Mutating a nanobody against a bacterial cupin domain-containing protein

The target is a cupin domain-containing protein from bacteria: MSASIFTHLDDNHPGPWNPHPAFTGVSLKATLCGADTNNAFSAHLVRIDPGCVIGMHTHETQCELHEVAEGSGQCVLAGEVLDYAPGVSAVMPVGAAHEVRAGKNGLKILAKFVPPLV

The starting nanobody, numbered sequentially along its chain, is: EVQLQESGGGLVQAGGSLRLSCAASGRTSSTNTMGWFRQAPGKEREFVAEIYLGTSVTYYADSVKGRFTISRDNAKNTVYLQMNSLKPEDTAVYYCAARKDIFSPLDYWGQGTQVTVSS

This is the structural model for those sequences.
């Protein structure tokens, strides 16, 4: 069952964390798909274990918004390094290569994709 | 509308090498990655390697890092998996697959090619 508009979009969102097979220590939980939002956006919770990395990648058709919820780390975008801490937000433009590195306490990010990724 | 055809599988001794190929045909405009998954008998299908077609950025499962290399033809319709230092545990059916993003569901699959590594 898809999450309703009145459900939690944080750790309390129901459903399992799904490990990403290519990135050790990275797990995702889809919270909203396109169908939930009239095809406007989709959303994931992203969890990165201490010292682990989402390696350099792109989203060829989506713009992505990161909103840091917990932990600390860094994002590398277009050769620039941005420190991640709770309350930091950053936009990953369409096609822009980026990498996310968790510090010693891990990272948790609320990610949105426009148009929907899922 | 995208078709994927694998080739290059076969029987090889442990320590040997094989090169798999995957040719893509049809309309590929919504497909941004190609990659390889494998399934051994009685096991779940698992990720092996994937490449972004635009940037050539590559990803590998931990179990194959340093031994396998995914690459792409300059003509952009074929990807390769060079498998070196093969072990009996690499025995599986290898599937080519394609999708829009490494974080999205897989849209297209090939029929698979058998790789058997004997001791």
């Amino acid at each position: 069952m898809s999450a309703s508009i009145f459900t939690h979009l944080d750790d309390n969102h129901p459903g399992p964390w799904n490990p990403h097979p290519a990135f050790t220590g990275v797990s995702l939980k889809a919270t909203l798909c396109g169908a939930d939002t009239n095809n406007a956006f989709s959303a994931h919770l992203v969890r990165i274990d201490p010292g682990c990395v989402i390696g350099m990648h792109t989203h060829e058709t989506q713009c992505e918004l990161h909103e840091v919820a917990e932990g600390s780390g860094q994002c590398v975008l277009a050769g620039e390094v941005l420190d991640y801490a709770p309350g930091v937000s950053a936009v990953m433009p369409v096609g822009a290569a980026h990498e996310v590195r968790a510090g010693k306490n891990g990272l948790k990010i609320l990610a949105k994709f426009v148009p929907p990724l899922v | 509308e995208v078709q994927l055809q694998e080739s290059g599988g076969g029987l090889v001794q442990a320590g040997g090498s094989l090169r798999l190929s995957c040719a893509a045909s049809g309309r590929t405009s919504s497909t941004n990655t190609m990659g390889w998954f494998r399934q051994a008998p009685g096991k779940e299908r698992e990720f092996v390697a994937e490449i972004y077609l635009g940037t050539s950025v590559t990803y590998y499962a931990d179990s194959v890092k340093g031994r396998f290399t995914i690459s792409r033809d300059n003509a952009k319709n074929t990807v390769y998996l060079q498998m070196n230092s093969l072990k009996p545990e690499d025995t599986a059916v290898y599937y080519c697959a394609a999708r829009k993003d490494i974080f999205s569901p897989l849209d297209y699959w090939g029929q698979g090619t058998q790789v058997t590594v004997s001791s």

Nothing here has been measured, and all structures and effects on binding are computed predictions.

1. The first mutant has threonine in place of the binder's Tyr59 and arginine in place of Asp101. Tyr59, in CDR2, lies against the target's Phe23, Met56 and His57 and hydrogen-bonds to the Met56 backbone. Asp101, in CDR3, hydrogen-bonds to the target's His59 and touches Leu117. Predicted affinity falls sharply, and no reliable binding position emerges. Losing an aromatic ring and reversing a charge could each be responsible.

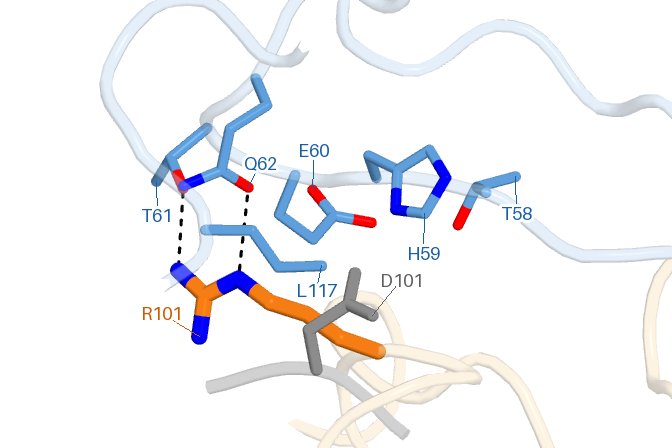
Arginine in place of Asp101 near the target's His59, Glu60 and Leu117, with the old side chain gray, the new one orange and target residues blue. These views use one predicted model apiece and draw its polar contacts as dashes; the text follows the consensus of the predictions, so the two can differ.

2. Asparagine goes in place of the binder's Tyr59, and glutamate in place of Ile102, which touches the target's Phe23 and bonds to His20 through its own backbone. The calculation strongly disfavors the pair and cannot place the nanobody with confidence. Both mutations bring polar groups toward the target's Phe23, whose ring probably prefers nonpolar neighbors.

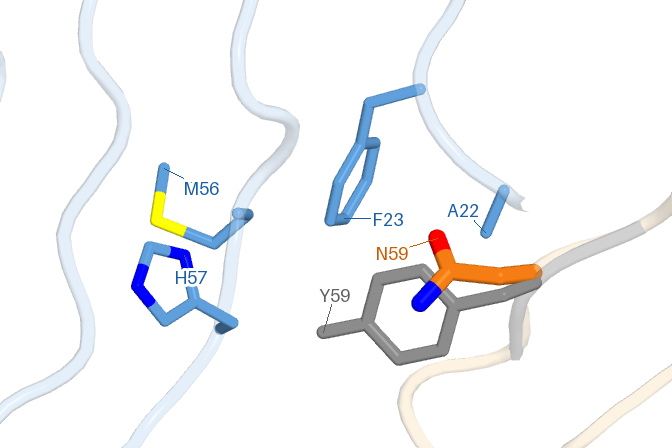
Asparagine in place of Tyr59, overlaid on the earlier pose beside the target's Phe23, Met56 and His57.

3. Threonine in place of the binder's Tyr59 returns, now with isoleucine in place of Asp101, the partner of the target's His59. This mutant is predicted to bind far worse, with no dependable pose. Threonine offers much less surface than tyrosine, and isoleucine's side chain cannot hydrogen-bond, so either could be costly.

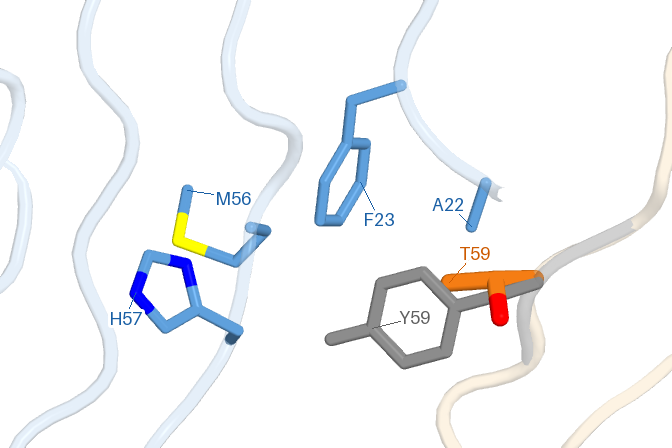
Threonine in place of Tyr59, overlaid on the earlier pose near the target's Ala22, Phe23 and Met56.

4. Here the binder takes tyrosine in place of Asp101 and glycine in place of Phe103. The phenylalanine nestles among the target's His20, Phe23, Leu28, Ile54, His57 and His59. The mutations are expected to hurt badly, and the complex becomes uncertain. Glycine would leave that pocket empty, though the loss of the aspartate may matter too.

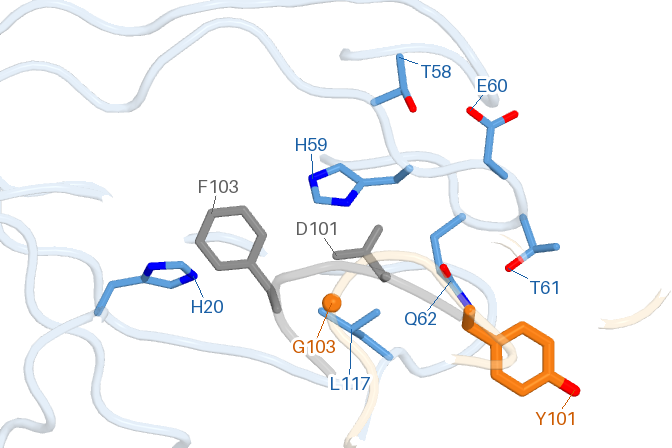
Glycine in place of Phe103 and tyrosine in place of Asp101, overlaid on the earlier pose near the target's His20, His59 and Leu117.

5. Next come arginine in place of the binder's Thr55, which grazes the target's Thr58 and Glu60, and glycine in place of Ser104, which grazes Leu117. Predicted affinity stays about level, so the starting design remains the running best. Arg55 rests on the target's Thr58 and bonds to the Gly95 backbone, while Gly104 makes no lasting contact. These peripheral positions seem tolerant, although a gain and a loss could be cancelling.

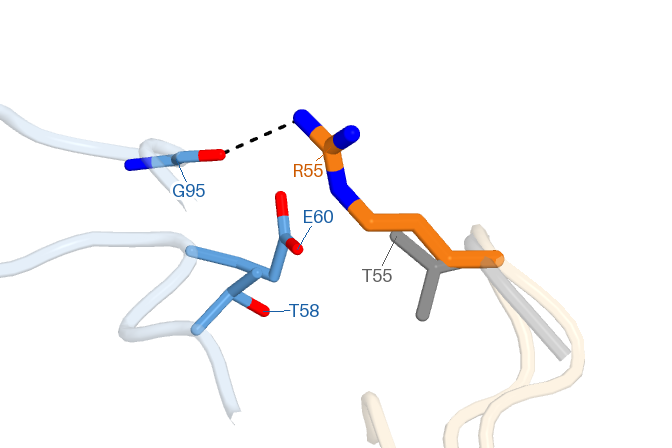
Arginine in place of Thr55, with the target's Thr58, Glu60 and Gly95.

6. Leucine goes in place of the binder's Asp101, which contacts the target's His59 and Leu117. This alone is predicted to diminish binding greatly, leaving no trustworthy pose. Leucine is roughly aspartate's shape but is neutral and cannot accept a hydrogen bond, which suggests that the carboxylate is what counts.

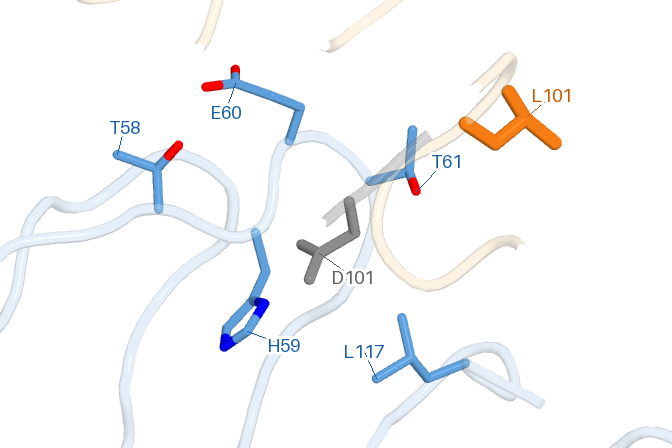
Leucine in place of Asp101, overlaid on the earlier pose beside the target's His59 and Leu117.

7. This mutant pairs asparagine in place of the binder's Asp101 with valine in place of Tyr52, a CDR2 residue that leans on the target's Thr58 and Glu60 and bonds to the Thr58 backbone. It is heavily disfavored by the calculation, and its placement is unclear. Asparagine keeps hydrogen bonding but drops the charge, hinting that charge matters, although the valine prevents a clean conclusion.

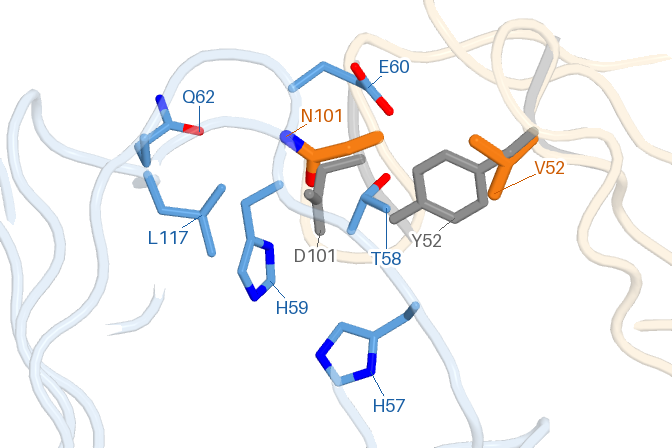
Asparagine in place of Asp101 and valine in place of Tyr52, overlaid on the earlier pose near the target's Thr58, His59 and Glu60.

8. The binder receives arginine in place of Tyr52 and serine in place of Thr55, both of which face the target's Thr58 and Glu60. Predicted affinity drops steeply, and the model finds no convincing arrangement. Arginine might have paired with the glutamate, but its long, charged side chain may fit poorly here. This mutant cannot separate its effect from the serine's.

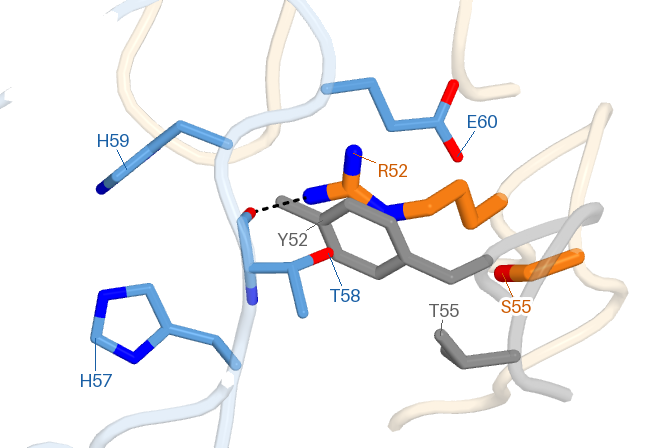
Arginine in place of Tyr52 and serine in place of Thr55, near the target's Thr58 and Glu60.

9. Leucine goes in place of the binder's pocket-filling Phe103, and valine in place of Pro105, which just reaches the target's Val118. The result is predicted to bind much worse, without a clear pose. Leucine is hydrophobic but lacks a flat ring to set against the target's histidines, and removing proline may also loosen CDR3.

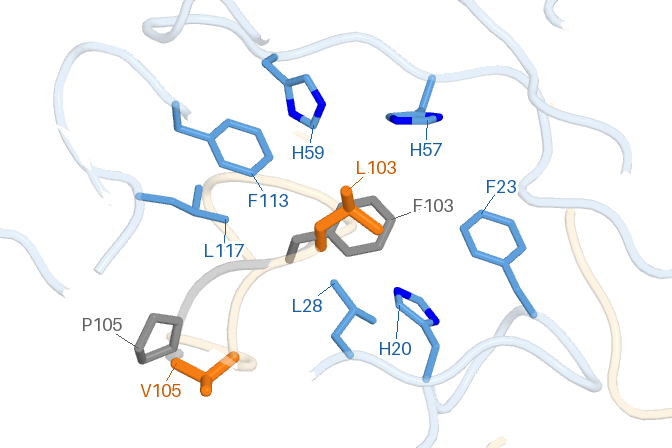
Leucine in place of Phe103 and valine in place of Pro105, with the target's His20, Phe23, Leu28 and His59.

10. The next mutation is tryptophan in place of the binder's Tyr59, the ring against the target's Phe23, Met56 and His57. It is expected to hurt, and the pose is again unreliable. Being aromatic is apparently not enough, perhaps because the larger double ring fits this surface less well.

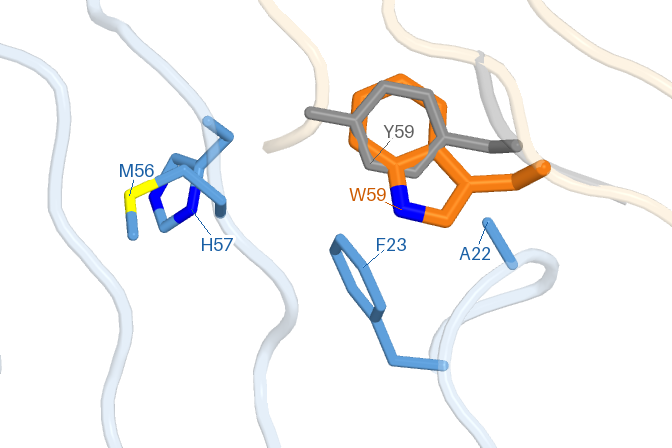
Tryptophan in place of Tyr59, beside the target's Phe23, Met56 and His57.

11. In the binder's CDR2, serine goes in place of Thr55, which brushes the target's Thr58 and Glu60, and isoleucine in place of Val57, which brushes Met56. Predicted affinity rises, and this mutant becomes the running best. Ser55 only skims the target's Thr58, while Ile57 now rests firmly on Met56. An extra carbon reaching a nonpolar neighbor is a plausible reason, but neither mutation is tested alone.

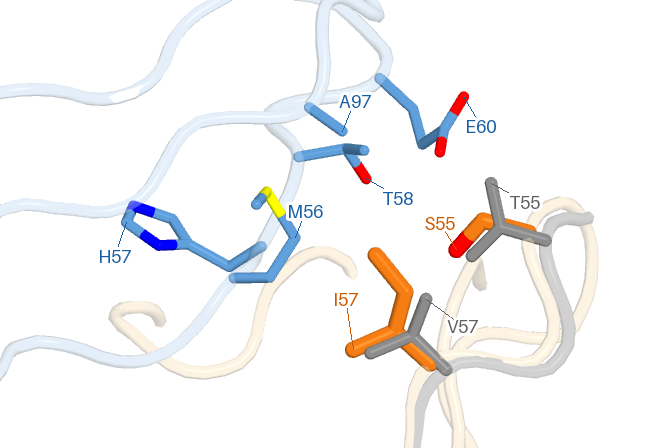
Isoleucine in place of Val57 and serine in place of Thr55, near the target's Met56, His57 and Thr58.

12. Building on that design, histidine goes in place of the binder's Tyr59 and valine in place of Phe103. The tyrosine here touches the target's Ala22 and Phe23 and bonds to the Met56 backbone, while the phenylalanine occupies its pocket. The pair is predicted to diminish binding severely, and no credible complex forms. Both replacements are smaller, probably leaving gaps on either side of the target's Phe23.

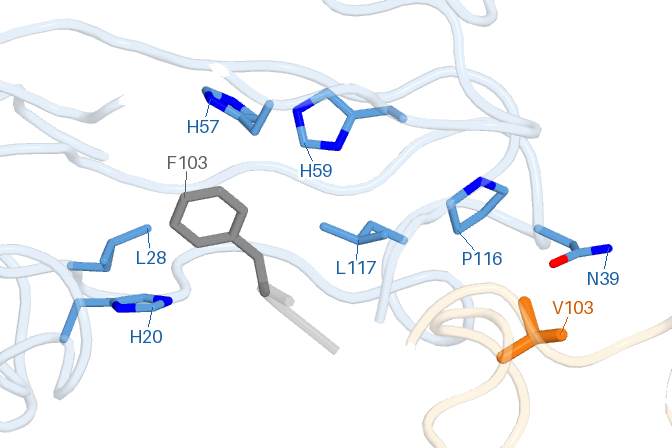
Valine in place of Phe103, overlaid on the earlier pose near the target's His20, Leu28, His57 and His59.

13. Serine goes in place of the binder's Tyr52, whose contact in the running best is a hydrogen bond to the target's Thr58 backbone. The calculation favors it, making this the new running best. Ser52 bonds to the target's Glu60. The binder's Phe103 regains contact with Ile54, and Tyr59 meets His57 while giving up Ala22 and its bond to Met56. A small side chain may let the neighboring residues settle more comfortably.

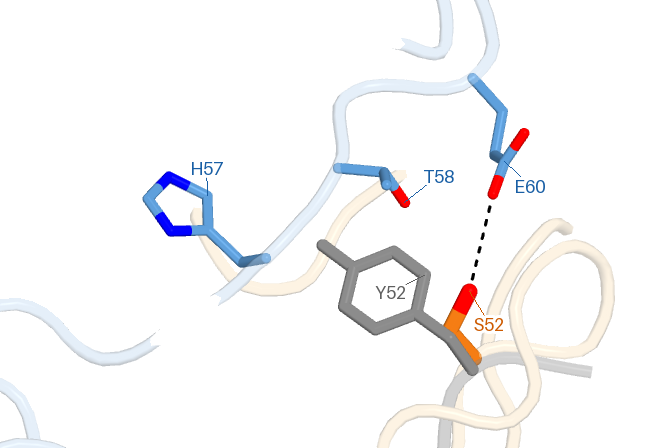
Serine in place of Tyr52, with the target's His57, Thr58 and Glu60.

14. The binder now takes valine in place of Thr33 in CDR1 and isoleucine in place of Leu106 in CDR3, neither of which steadily touches the target. This mutant is predicted to bind better and is carried forward as the running best. The new residues make no steady contact either, and the binder's Ser52 loses its bond to the target's Glu60. The contacts do not explain the gain, though the loops may be better supported from within.

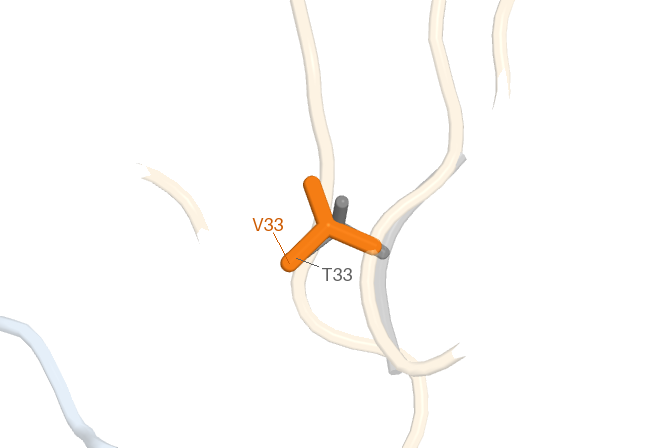
Valine in place of Thr33, with no target residue close enough to be drawn.

15. Phenylalanine goes in place of the binder's Ser52, now only lightly touching the target's Thr58 and Glu60, and glycine in place of Ser55, now hydrogen-bonded to Thr58. Predicted affinity falls a long way. Phe52 lies against the target's His57, and Gly55 loses contact. The binder's Tyr59 leaves His57 for the target's Gly55 and the Met56 backbone, and its Asp62 loses a bond to the target's Thr24. The ring may displace Tyr59, though the missing serine bond could also contribute.

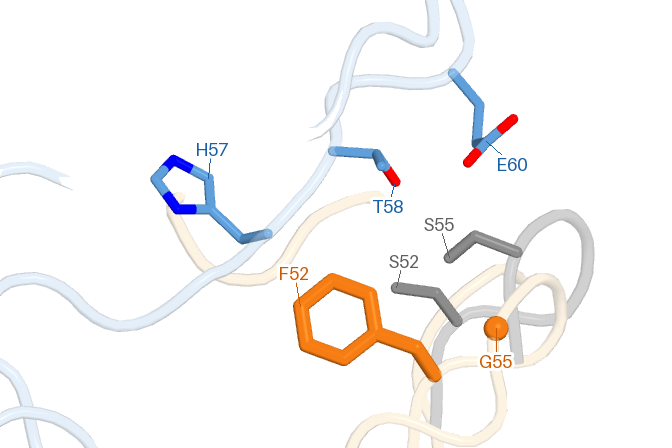
Phenylalanine in place of Ser52 and glycine in place of Ser55, near the target's His57, Thr58 and Glu60.

16. This mutant has histidine in place of both Ser52 and Ser55, the binder's serines beside the target's Thr58. It is disfavored by the calculation. His52 makes only glancing contact, while His55 leans on the target's Thr58 and bonds to Glu60. The binder's Ile102 gains the target's Phe23, but Ile57 loses His57. The added bulk may disturb CDR2 by more than the new contacts repay.

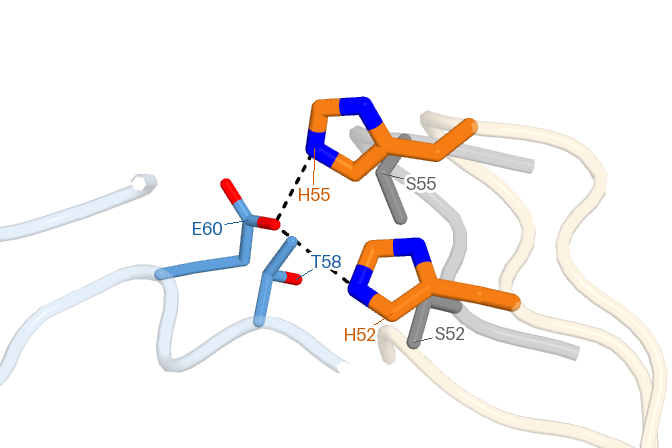
Histidine in place of Ser55 and of Ser52, with the target's Thr58 and Glu60.

17. Tyrosine goes in place of the binder's Asp101, still bonded to the target's His59, and alanine in place of Ser104, at the edge of the target's Leu117. The combination is expected to hurt greatly, and the model cannot settle on a pose. Losing the carboxylate is the likelier cause, since an earlier mutant tolerated glycine at position 104.

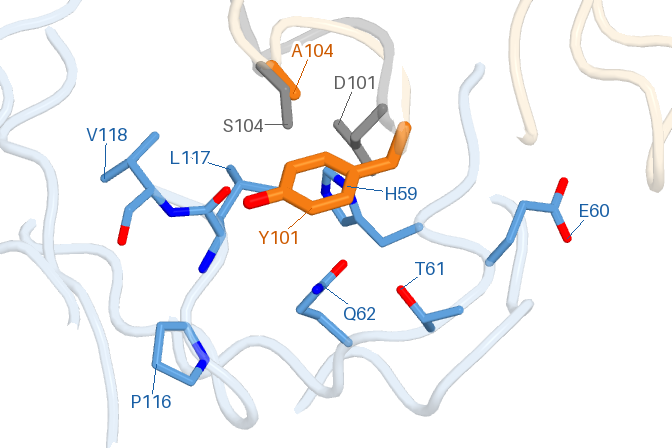
Tyrosine in place of Asp101 and alanine in place of Ser104, overlaid on the earlier pose near the target's His59, Leu117 and Val118.

18. Arginine goes in place of the binder's Ser52, which sits lightly against the target's Thr58 and Glu60. The mutant is predicted to bind far worse, with no secure placement. This time the arginine acts alone, and a nearby opposite charge evidently does not compensate for what is probably a poor fit.

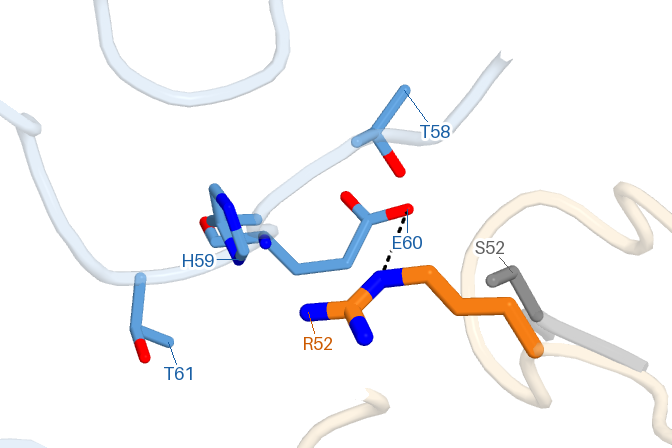
Arginine in place of Ser52, near the target's Thr58, His59 and Glu60.

19. Threonine goes in place of the binder's Phe103, which is surrounded by the target's His20, Phe23, Leu28, Ile54, His57 and His59. Predicted affinity plunges. Of those partners, Thr103 keeps only His59. The binder's Phe37 picks up the target's Pro21 and Ile102 picks up Phe23, while Asp62 loses its bond to Thr24. Threonine appears too short to fill the pocket.

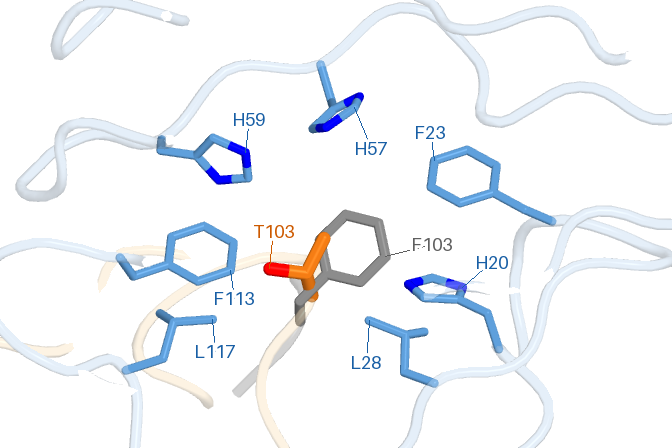
Threonine in place of Phe103, with the target's His20, Phe23, Leu28, His57 and His59.

The overall best is mutant 14, with valine in place of Thr33, serine in place of Tyr52 and Thr55, isoleucine in place of Val57 and isoleucine in place of Leu106. It is predicted to bind far better than the starting design, although its modelled interface is only moderately confident.

Its sequence is: EVQLQESGGGLVQAGGSLRLSCAASGRTSSTNVMGWFRQAPGKEREFVAEISLGSSITYYADSVKGRFTISRDNAKNTVYLQMNSLKPEDTAVYYCAARKDIFSPIDYWGQGTQVTVSS

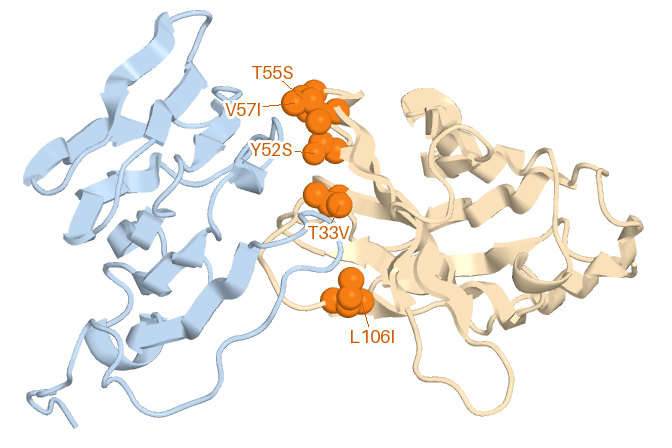
The whole final complex, with the target pale blue, the binder pale orange and side chains that differ from the start as orange spheres.

The predictions favor a binder that keeps phenylalanine at 103 in the target's histidine-lined pocket, aspartate at 101 against the target's His59, and tyrosine at 59 against Phe23 and His57. Every mutant that changes one of these fares worse. Supporting contacts run from the binder's Ile102 to the target's His20, from Phe47 to Pro21 and Ala22, from Asp62 to Thr24, and from Asn32 to Glu60.

Around that core, the calculation favors a small serine at binder position 52. It also favors serine at 55 with isoleucine at 57, facing the target's Thr58 and Met56, and valine at 33 with isoleucine at 106, though each of these is supported only as a pair. It argues against shrinking Phe103, removing Asp101's carboxylate, resizing Tyr59, or putting arginine or a ring at 52. An added hydrogen bond alone is no guarantee of better predicted binding.